Biochemist: What is the target, and where does the binder sit?

Structural biologist: It is an acylphosphatase from Gordonia sp. The site covers helical stretches from Trp23 to Leu32 and Ala55 to Asn66, plus loop residues Gly20 and Asn68 to Pro70. The structures and outcomes here all come from computation, without experimental testing.

Biochemist: The binder is an antibody Fv, with heavy (HC) and light (LC) chains each numbered sequentially. Residues without a chain label belong to the target.

Target sequence: MSATQQRLTAWVHGHVQGVGFRWWTRSRALELGLVGYAANQADGRVLVVAEGPRADLDQLVDWLRNGNTPGQVTLVVDDFSVARRDLQGFHER

Starting design: VH: QVQLQQPGAELVKPGASVKLSCKASGYTIKDLAVNWVKQRPGQGLEWIGNIFPVISMTHYNEKFKNKATLTVDTSSSTAYMQLSSLTSDDSAVYYCANILSKRGYWGQGTLVTVSA VL: DIVMTQAAPSVPVTPGESVSISCRSSKSLQRRYAPANLYWFLQRPGQSPQLLIYRVSYRASGVPDRFSGSGSGTAFTLRISRVEAEDVGVYYCLQENKQPLTFGAGTKLELK

In silico complex, binder last:
């Protein structure tokens, strides 16, 4: 059953750069069939953008907050919007 | 199409070690976590642990942390589990799986028989 | 460790009947922003396990709509409407809320 596509924008705070976090996030997103990317930010955060069914995006956010991530996540700030459908695959940036 | 290929059986002696293989096809093994699950004859399922290939991050069920060692060779698209100091309690089917994938890919299992 | 309990080791059924299989966790699997990480698998005789339901109620690809899942907190149910002969096998629940991942002991669906 197809579900409405949405766009997740998540800002991930903590010790999350240089520790394999973007790779881990990509791996989890691929398990969920999501498209998007995880990108290091100059201020030390990681930006996660993903598109797919809301239930799968919610699962990704839960893994970012509560999963056994590489490094240490201290806060996830997330936002949902209408899917733009301009993404392919899931990449590290 | 995704497949996880495991040898059907391994016959091993008590005290020895065995290295079980799990070859992925239809996807890049380095992209997904590989889980290992034990099932004794006529019994339920036990999670042994998993490995996240590229970052070499492993998680073990405490029960198996001194029994099992998980590795991945990304160049051959093959995950491995080594079982050490084998006893009859280790006789079981061992599955590799991407168990939390929405499609739920599981290997066919390897029957390990520990016999003198 | 979170213990998953399937109280019925087997459930006899006549083809065409509907049945429910229960799974309980020793700790709440309640999550603030998402369904519990609770999964159902079917292992048919001689086969590896096959995913049926993920995150309590979502059917995996290719799973017929006569399979449905429900529940929250510590109590979860897999319902099979209009059981067919091919549904025979052992049904396992699995939690992924907290490592180690733990399965229930299984419930065997048997034809009467």
């Amino acid at each position: 059953m197809s579900a409405t596509q949405q766009r997740l924008t998540a800002w991930v705070h903590g010790h999350v750069q240089g520790v394999g976090f973007r790779w881990w996030t990509r791996s989890r997103a691929l398990e969920l069939g999501l498209v998007g990317y995880a990108a290091n930010q100059a201020d030390g955060r990681v930006l996660v953008v993903a598109e797919g069914p809301r239930a799968d995006l919610d699962q990704l956010v839960d893994w970012l907050r509560n999963g056994n991530t590489p490094g240490q996540v201290t806060l996830v700030v997330d936002d949902f919007s209408v899917a733009r459908r301009d993404l392919q695959g899931f990449h590290e940036r | 199409q995704v497949q996880l290929q495991q040898p059907g059986a391994e016959l091993v002696k008590p005290g020895a070690s065995v290295k079980l293989s799990c070859k992925a096809s239809g996807y890049t093994i380095k992209d997904l976590a590989v889980n290992w699950v034990k099932q004794r004859p006529g019994q339920g399922l036990e999670w042994i642990g998993n490995i996240f290939p590229v970052i070499s991050m492993t998680h073990y069920n405490e029960k198996f942390k001194n029994k099992a060692t998980l590795t991945v060779d990304t160049s051959s698209s093959t995950a491995y589990m080594q079982l050490s100091s084998l006893t009859s309690d280790d006789s079981a089917v061992y599955y590799c799986a991407n168990i939390l994938s929405k499609r739920g890919y599981w290997g066919q299992g390897t029957l390990v028989t520990v016999s003198a | 460790d979170i213990v998953m309990t399937q109280a019925a080791p087997s459930v006899p059924v006549t083809p065409g009947e509907s049945v429910s299989i229960s799974c309980r966790s020793s700790k709440s699997l309640q999550r603030r922003y998402a369904p519990a990480n609770l999964y159902w698998f079917l292992q048919r005789p001689g086969q590896s396990p096959q995913l049926l339901i993920y995150r309590v109620s979502y059917r995996a690809s290719g799973v017929p709509d006569r399979f449905s899942g429900s529940g929250s907190g510590t109590a979860f149910t897999l319902r099979i409407s209009r059981v067919e002969a091919e549904d025979v096998g052992v049904y396992y629940c699995l939690q992924e809320n907290k490592q180690p991942l733990t399965f229930g002991a299984g419930t065997k669906l048997e034809l009467k």

What does LC Ala34Gly, in CDR-L1, do?

Structural biologist: Predicted affinity is higher, so this candidate becomes the current lead. Alanine only grazes Asp58, and glycine makes no lasting contact. The contacts don't explain the gain.

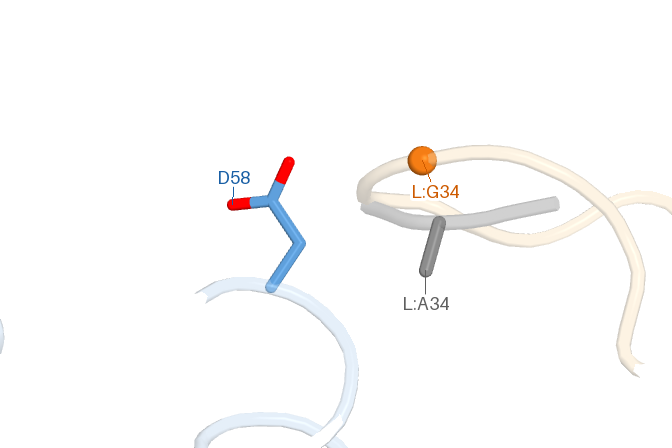
LC Ala34Gly near Asp58, with the old side chain gray, the new one orange and target residues blue. Throughout, dashed lines are the polar contacts of just the one model drawn; some don't hold up in repeat predictions, and the text doesn't count them.

Biochemist: What about HC Lys102Phe, in CDR-H3?

Structural biologist: It is expected to be a much weaker binder. Lysine forms a salt bridge with Asp56, which an uncharged ring cannot do. The candidate has no reliable pose, so its new contacts are unknown.

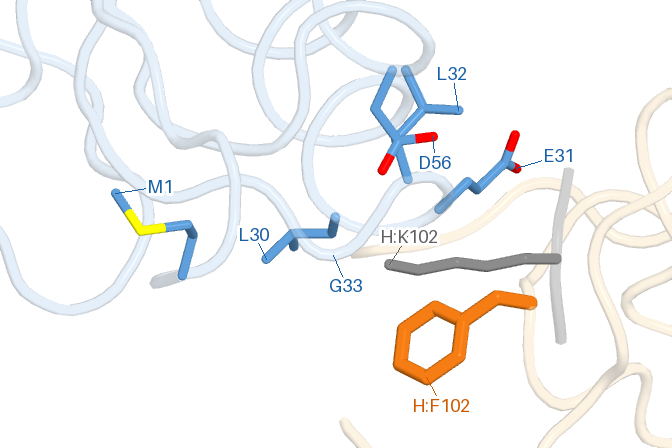
HC Lys102Phe with Glu31, Leu32 and Asp56.

Biochemist: And LC Pro35Met, in CDR-L1?

Structural biologist: Predicted affinity is essentially unchanged, and the current lead stays. Neither residue keeps in touch with the target.

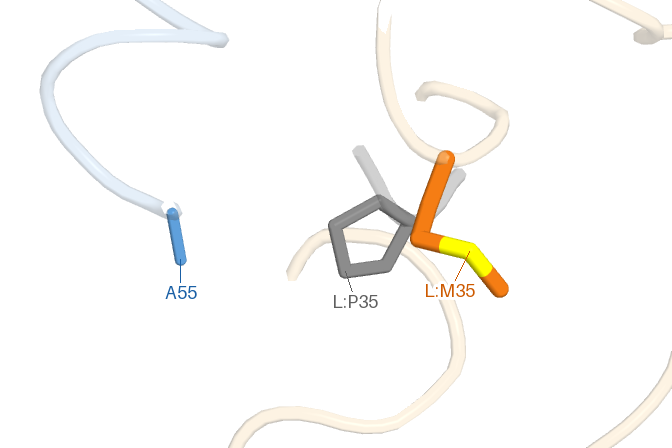
LC Pro35Met near Ala55.

Biochemist: How does HC Met57Phe, in CDR-H2, fare?

Structural biologist: This candidate is expected to be a stronger binder and becomes the current lead. Methionine rests against Pro70, whereas phenylalanine also reaches Trp24, Asn68 and Thr69, probably because a broad ring covers this patch better. HC Phe52 and HC Pro53 lose packing against Trp23, but HC His59 gains a hydrogen bond to the Asn68 backbone, and LC Arg55 a salt bridge with Asp56.

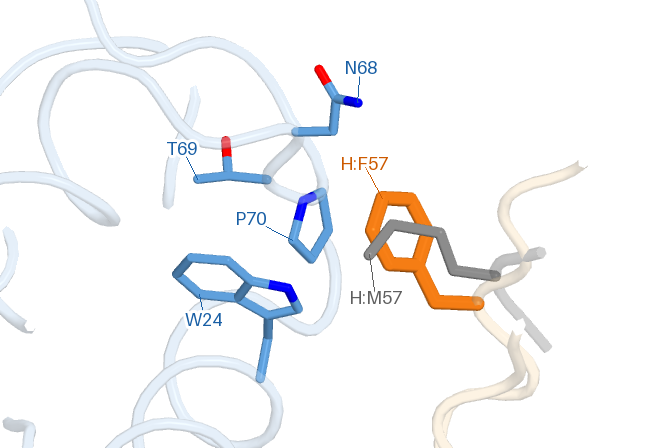
HC Met57Phe with Trp24, Asn68, Thr69 and Pro70.

Biochemist: Suppose we combine HC Phe52Ile and LC Arg55Tyr, in CDR-H2 and CDR-L2?

Structural biologist: Predicted affinity is far lower, and no dependable pose emerges. In the current lead, the phenylalanine lies against Trp24, Ser27 and Arg28, while the arginine pairs with Asp56, hydrogen-bonds to the Ala55 backbone and leans on Gln59. Losing either the ring or the charge could be responsible.

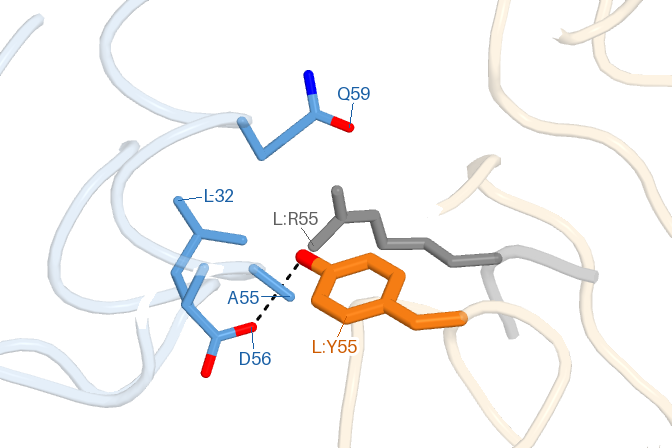
LC Arg55Tyr with Leu32, Ala55, Asp56 and Gln59.

Biochemist: What happens with LC Asn37Asp, in CDR-L1?

Structural biologist: We expect a much weaker binder. Aspartate keeps asparagine's hydrogen bond to Gln59 and adds one to Trp63, so the bonds don't account for it. A plausible cause is the new negative charge near Asp62.

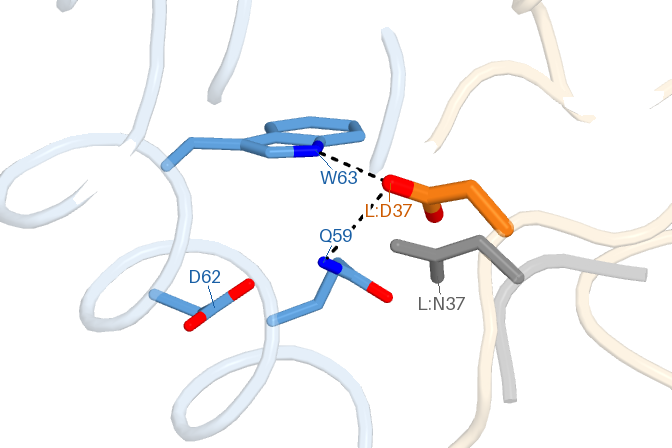
LC Asn37Asp with Gln59, Asp62 and Trp63.

Biochemist: And HC Asp31Tyr, in CDR-H1?

Structural biologist: Predicted affinity falls sharply. The backbone hydrogen bond to Ser27 and the packing on Leu30 survive, but tyrosine merely lies against Arg26, where aspartate forms a salt bridge. The LC Arg55 bridge to Asp56 also disappears. Packing seems a poor substitute for charge pairing here.

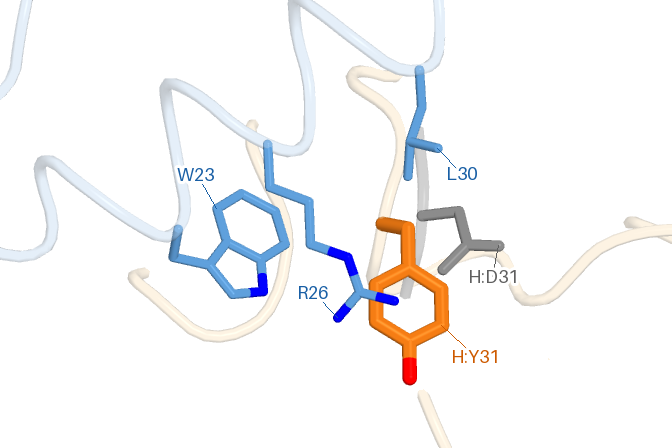
HC Asp31Tyr with Trp23, Arg26 and Leu30.

Biochemist: What does HC Lys102Asn give?

Structural biologist: A far weaker binder is expected. Lysine lies along Leu32, hydrogen-bonds to its backbone and pairs with Asp56. The shorter, neutral asparagine only brushes Glu31, Leu32 and Asp56. Taken with the phenylalanine result, this suggests a need for reach and positive charge.

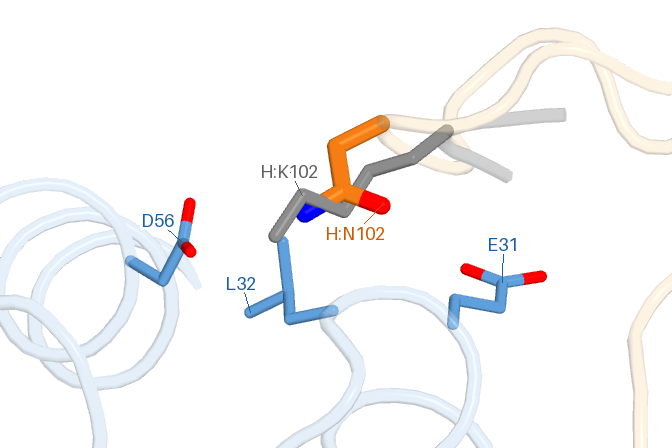
HC Lys102Asn with Glu31, Leu32 and Asp56.

Biochemist: How about HC Phe57Leu?

Structural biologist: Predicted affinity is much lower. Leucine just skims Asn68 and Pro70 and misses Trp24 and Thr69. The HC His59 hydrogen bond and LC Arg55 salt bridge that came with phenylalanine vanish too. Hydrophobicity alone appears insufficient, since neither leucine nor methionine matches the ring's coverage.

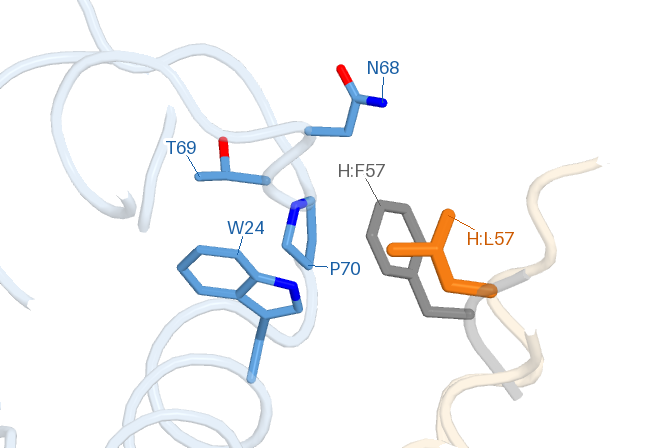
HC Phe57Leu with Trp24, Asn68, Thr69 and Pro70.

Biochemist: What comes of HC Ser101Arg, in CDR-H3?

Structural biologist: It is expected to be a considerably weaker binder. Serine hardly reaches Glu31; arginine presses against it without forming a salt bridge, and HC Lys102 loses its packing on Leu32. The bulk may be disturbing that neighbor.

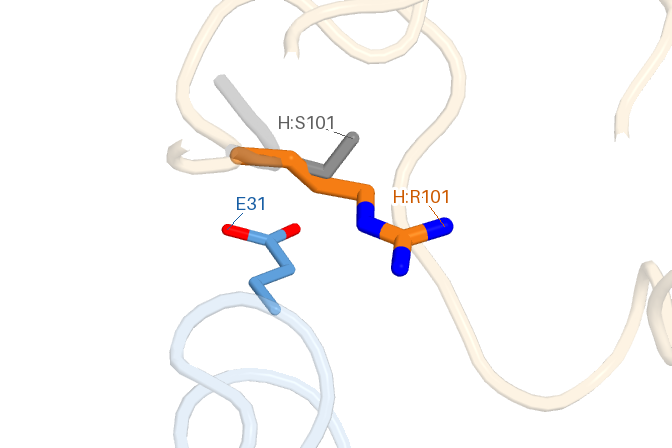
HC Ser101Arg beside Glu31.

Biochemist: And HC Phe52His together with LC Gly34Tyr?

Structural biologist: Predicted affinity is far lower. Histidine sits against Trp23 and Trp24, giving up phenylalanine's contacts with Ser27 and Arg28. Tyrosine, unlike glycine, packs against Asp58 and Asp62 and hydrogen-bonds to Arg65. HC His59 loses its bond to the Asn68 backbone. The two mutations' effects cannot be separated.

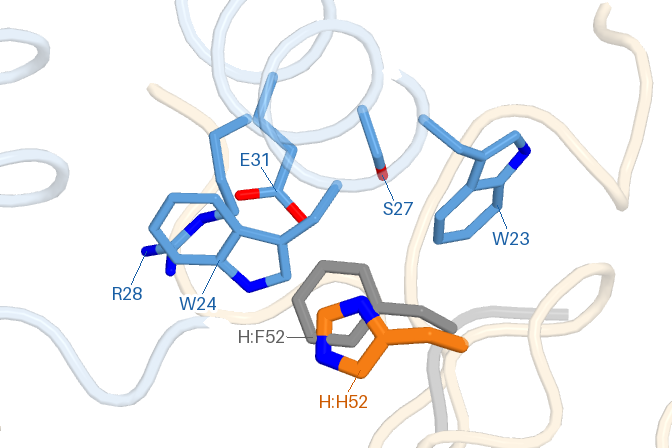
HC Phe52His with Trp23, Trp24, Ser27, Arg28 and Glu31.

Biochemist: What about HC Ser101Ala with LC Asn97Arg, in CDR-L3?

Structural biologist: The pair is expected to give a stronger binder, and both mutations enter the current lead. Alanine settles against Glu31, which serine only grazes, while LC position 97 makes no persistent target contact before or after. The snugger fit may help, but neither mutation is tried alone.

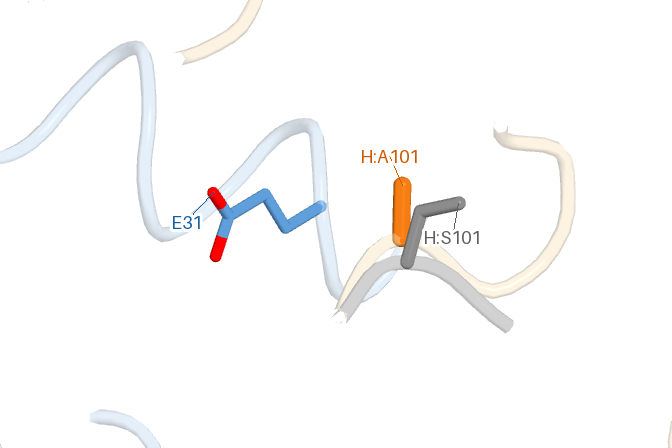
HC Ser101Ala beside Glu31.

Biochemist: How does HC Leu100Lys, in CDR-H3, turn out?

Structural biologist: Predicted affinity drops steeply. Leucine lightly touches Arg28 and Glu31. Lysine gains a salt bridge with Glu31 and packs against Trp63, but brings its positive charge close to Arg28. That repulsion may outweigh the bridge, and HC Ile55, HC His59 and HC Ala101 lose contacts as well.

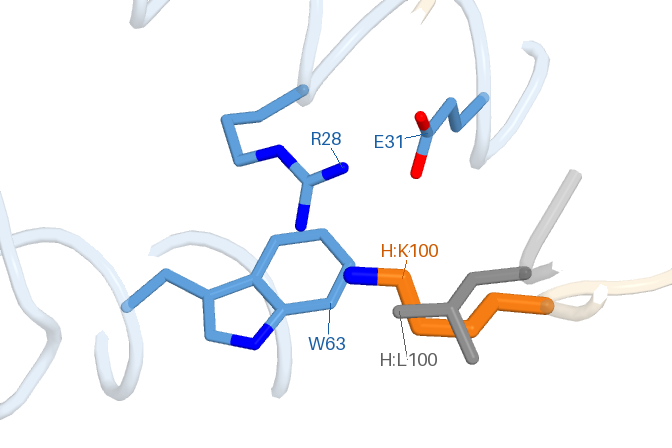
HC Leu100Lys with Arg28, Glu31 and Trp63.

Biochemist: And HC Ser56Gly, in CDR-H2, with HC Ala101Ser?

Structural biologist: This candidate is expected to be a weaker binder. Neither residue at HC position 56 holds a target contact, and serine at 101 loosens the packing on Glu31. That fits a preference for alanine, although glycine's flexibility could also contribute.

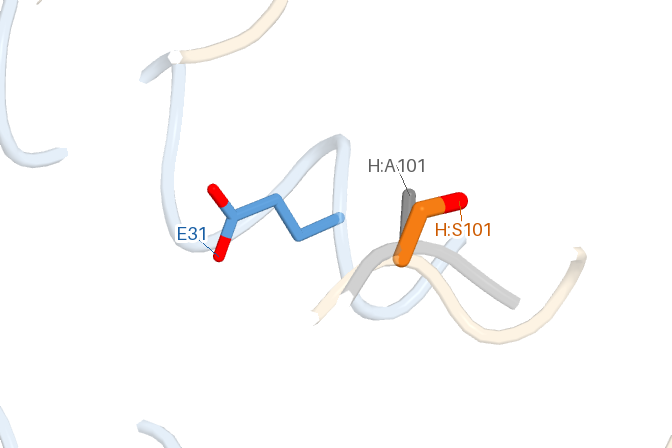
HC Ala101Ser beside Glu31.

Biochemist: What does HC Ala101Tyr do?

Structural biologist: Predicted affinity is much lower. Tyrosine trades alanine's contact with Glu31 for packing on Leu32 and Asp56, plus a hydrogen bond to Asp56. Meanwhile HC Lys102 loses its Leu32 packing and its backbone hydrogen bond with Glu31, and LC Arg32 comes near the like-charged Arg65. As with arginine, a large residue here seems to crowd the lysine.

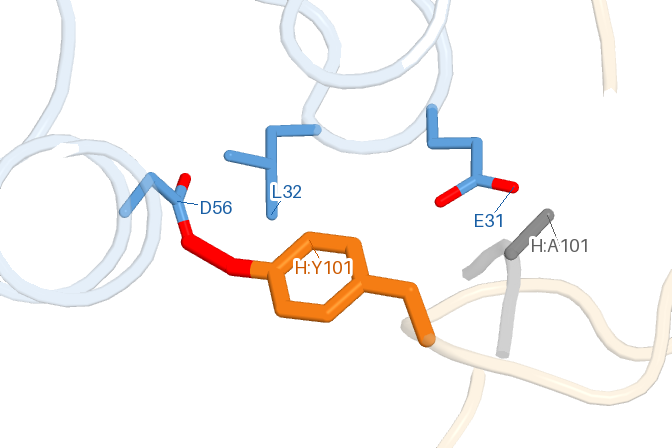
HC Ala101Tyr with Glu31, Leu32 and Asp56, the old binder superimposed on the new pose.

Biochemist: What if LC Gly34Ala, LC Pro35Ser and LC Asn37Ser come together?

Structural biologist: We expect a stronger binder, and it becomes the current lead. The restored alanine packs against Asp58 and Asp62, where glycine has no steady contact. Serine at 35 just reaches Gln59, unlike proline, and serine at 37 gives up asparagine's faint contacts with Gln59, Asp62 and Trp63. No single mutation can take the credit. Since glycine at 34 is favored earlier, the preference there may depend on its surroundings.

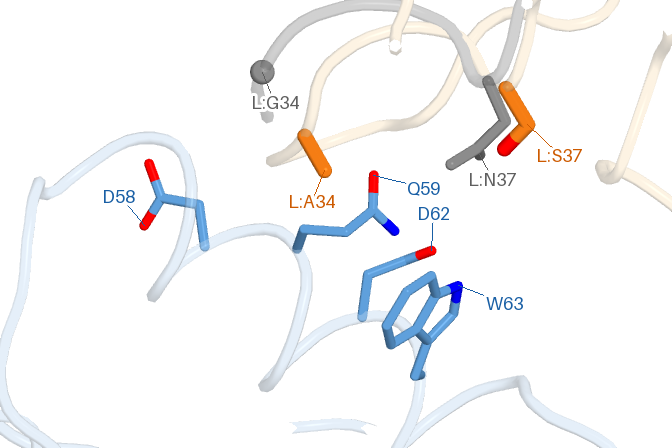
LC Gly34Ala and LC Asn37Ser with Asp58, Gln59, Asp62 and Trp63.

Biochemist: And HC Leu100Glu?

Structural biologist: Predicted affinity is far lower. Replacing leucine's light contacts with glutamate puts a negative charge near Glu31. HC Lys102 loses its backbone bond with Glu31, and LC Glu96 its hydrogen bond to Trp63. With both Arg28 and Glu31 nearby, either charge at this position apparently meets repulsion.

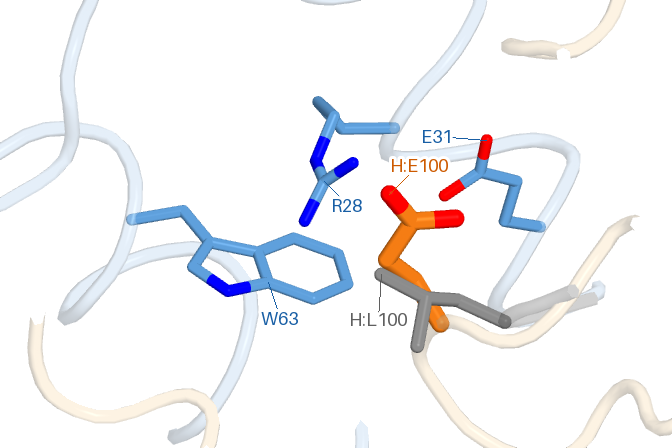
HC Leu100Glu with Arg28, Glu31 and Trp63.

Biochemist: Which design comes out best overall?

Structural biologist: The current lead, carrying HC Met57Phe and Ser101Ala, and LC Pro35Ser, Asn37Ser and Asn97Arg, with LC Ala34 restored. Its predicted affinity is far higher than the starting design's, and its interface is modelled with confidence.

Final design: VH: QVQLQQPGAELVKPGASVKLSCKASGYTIKDLAVNWVKQRPGQGLEWIGNIFPVISFTHYNEKFKNKATLTVDTSSSTAYMQLSSLTSDDSAVYYCANILAKRGYWGQGTLVTVSA VL: DIVMTQAAPSVPVTPGESVSISCRSSKSLQRRYASASLYWFLQRPGQSPQLLIYRVSYRASGVPDRFSGSGSGTAFTLRISRVEAEDVGVYYCLQERKQPLTFGAGTKLELK

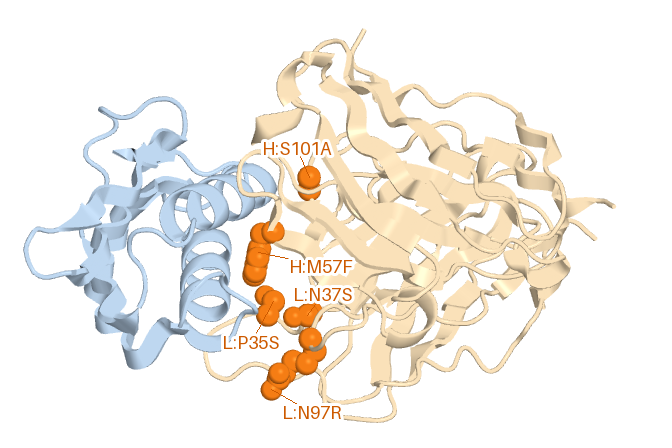
The final complex, with the target pale blue, the binder pale orange and side chains that differ from the start as orange spheres.

Biochemist: So what does this target want from a binder?

Structural biologist: The predictions favor a hydrophobic CDR-H2 over Trp23 and Trp24, with an aromatic ring at HC position 57 extending to Pro70. HC Phe52 looks worth keeping, though it is only ever changed alongside another residue. They also favor matched charges: HC Asp31 with Arg26, and HC Lys102 with Asp56. In the final model, LC Arg55 also pairs with Asp56, LC Arg31 with Asp62, and LC Glu96 with Arg28.

Beside Glu31, they favor an uncharged residue such as leucine at HC position 100 and a small one such as alanine at 101. They disfavor either charge at 100, bulk at 101, aspartate at LC position 37, and trading away the salt bridges of HC Asp31 or HC Lys102. An added contact is no guarantee of higher predicted affinity, especially when it brings like charges together or costs a neighbor its hold.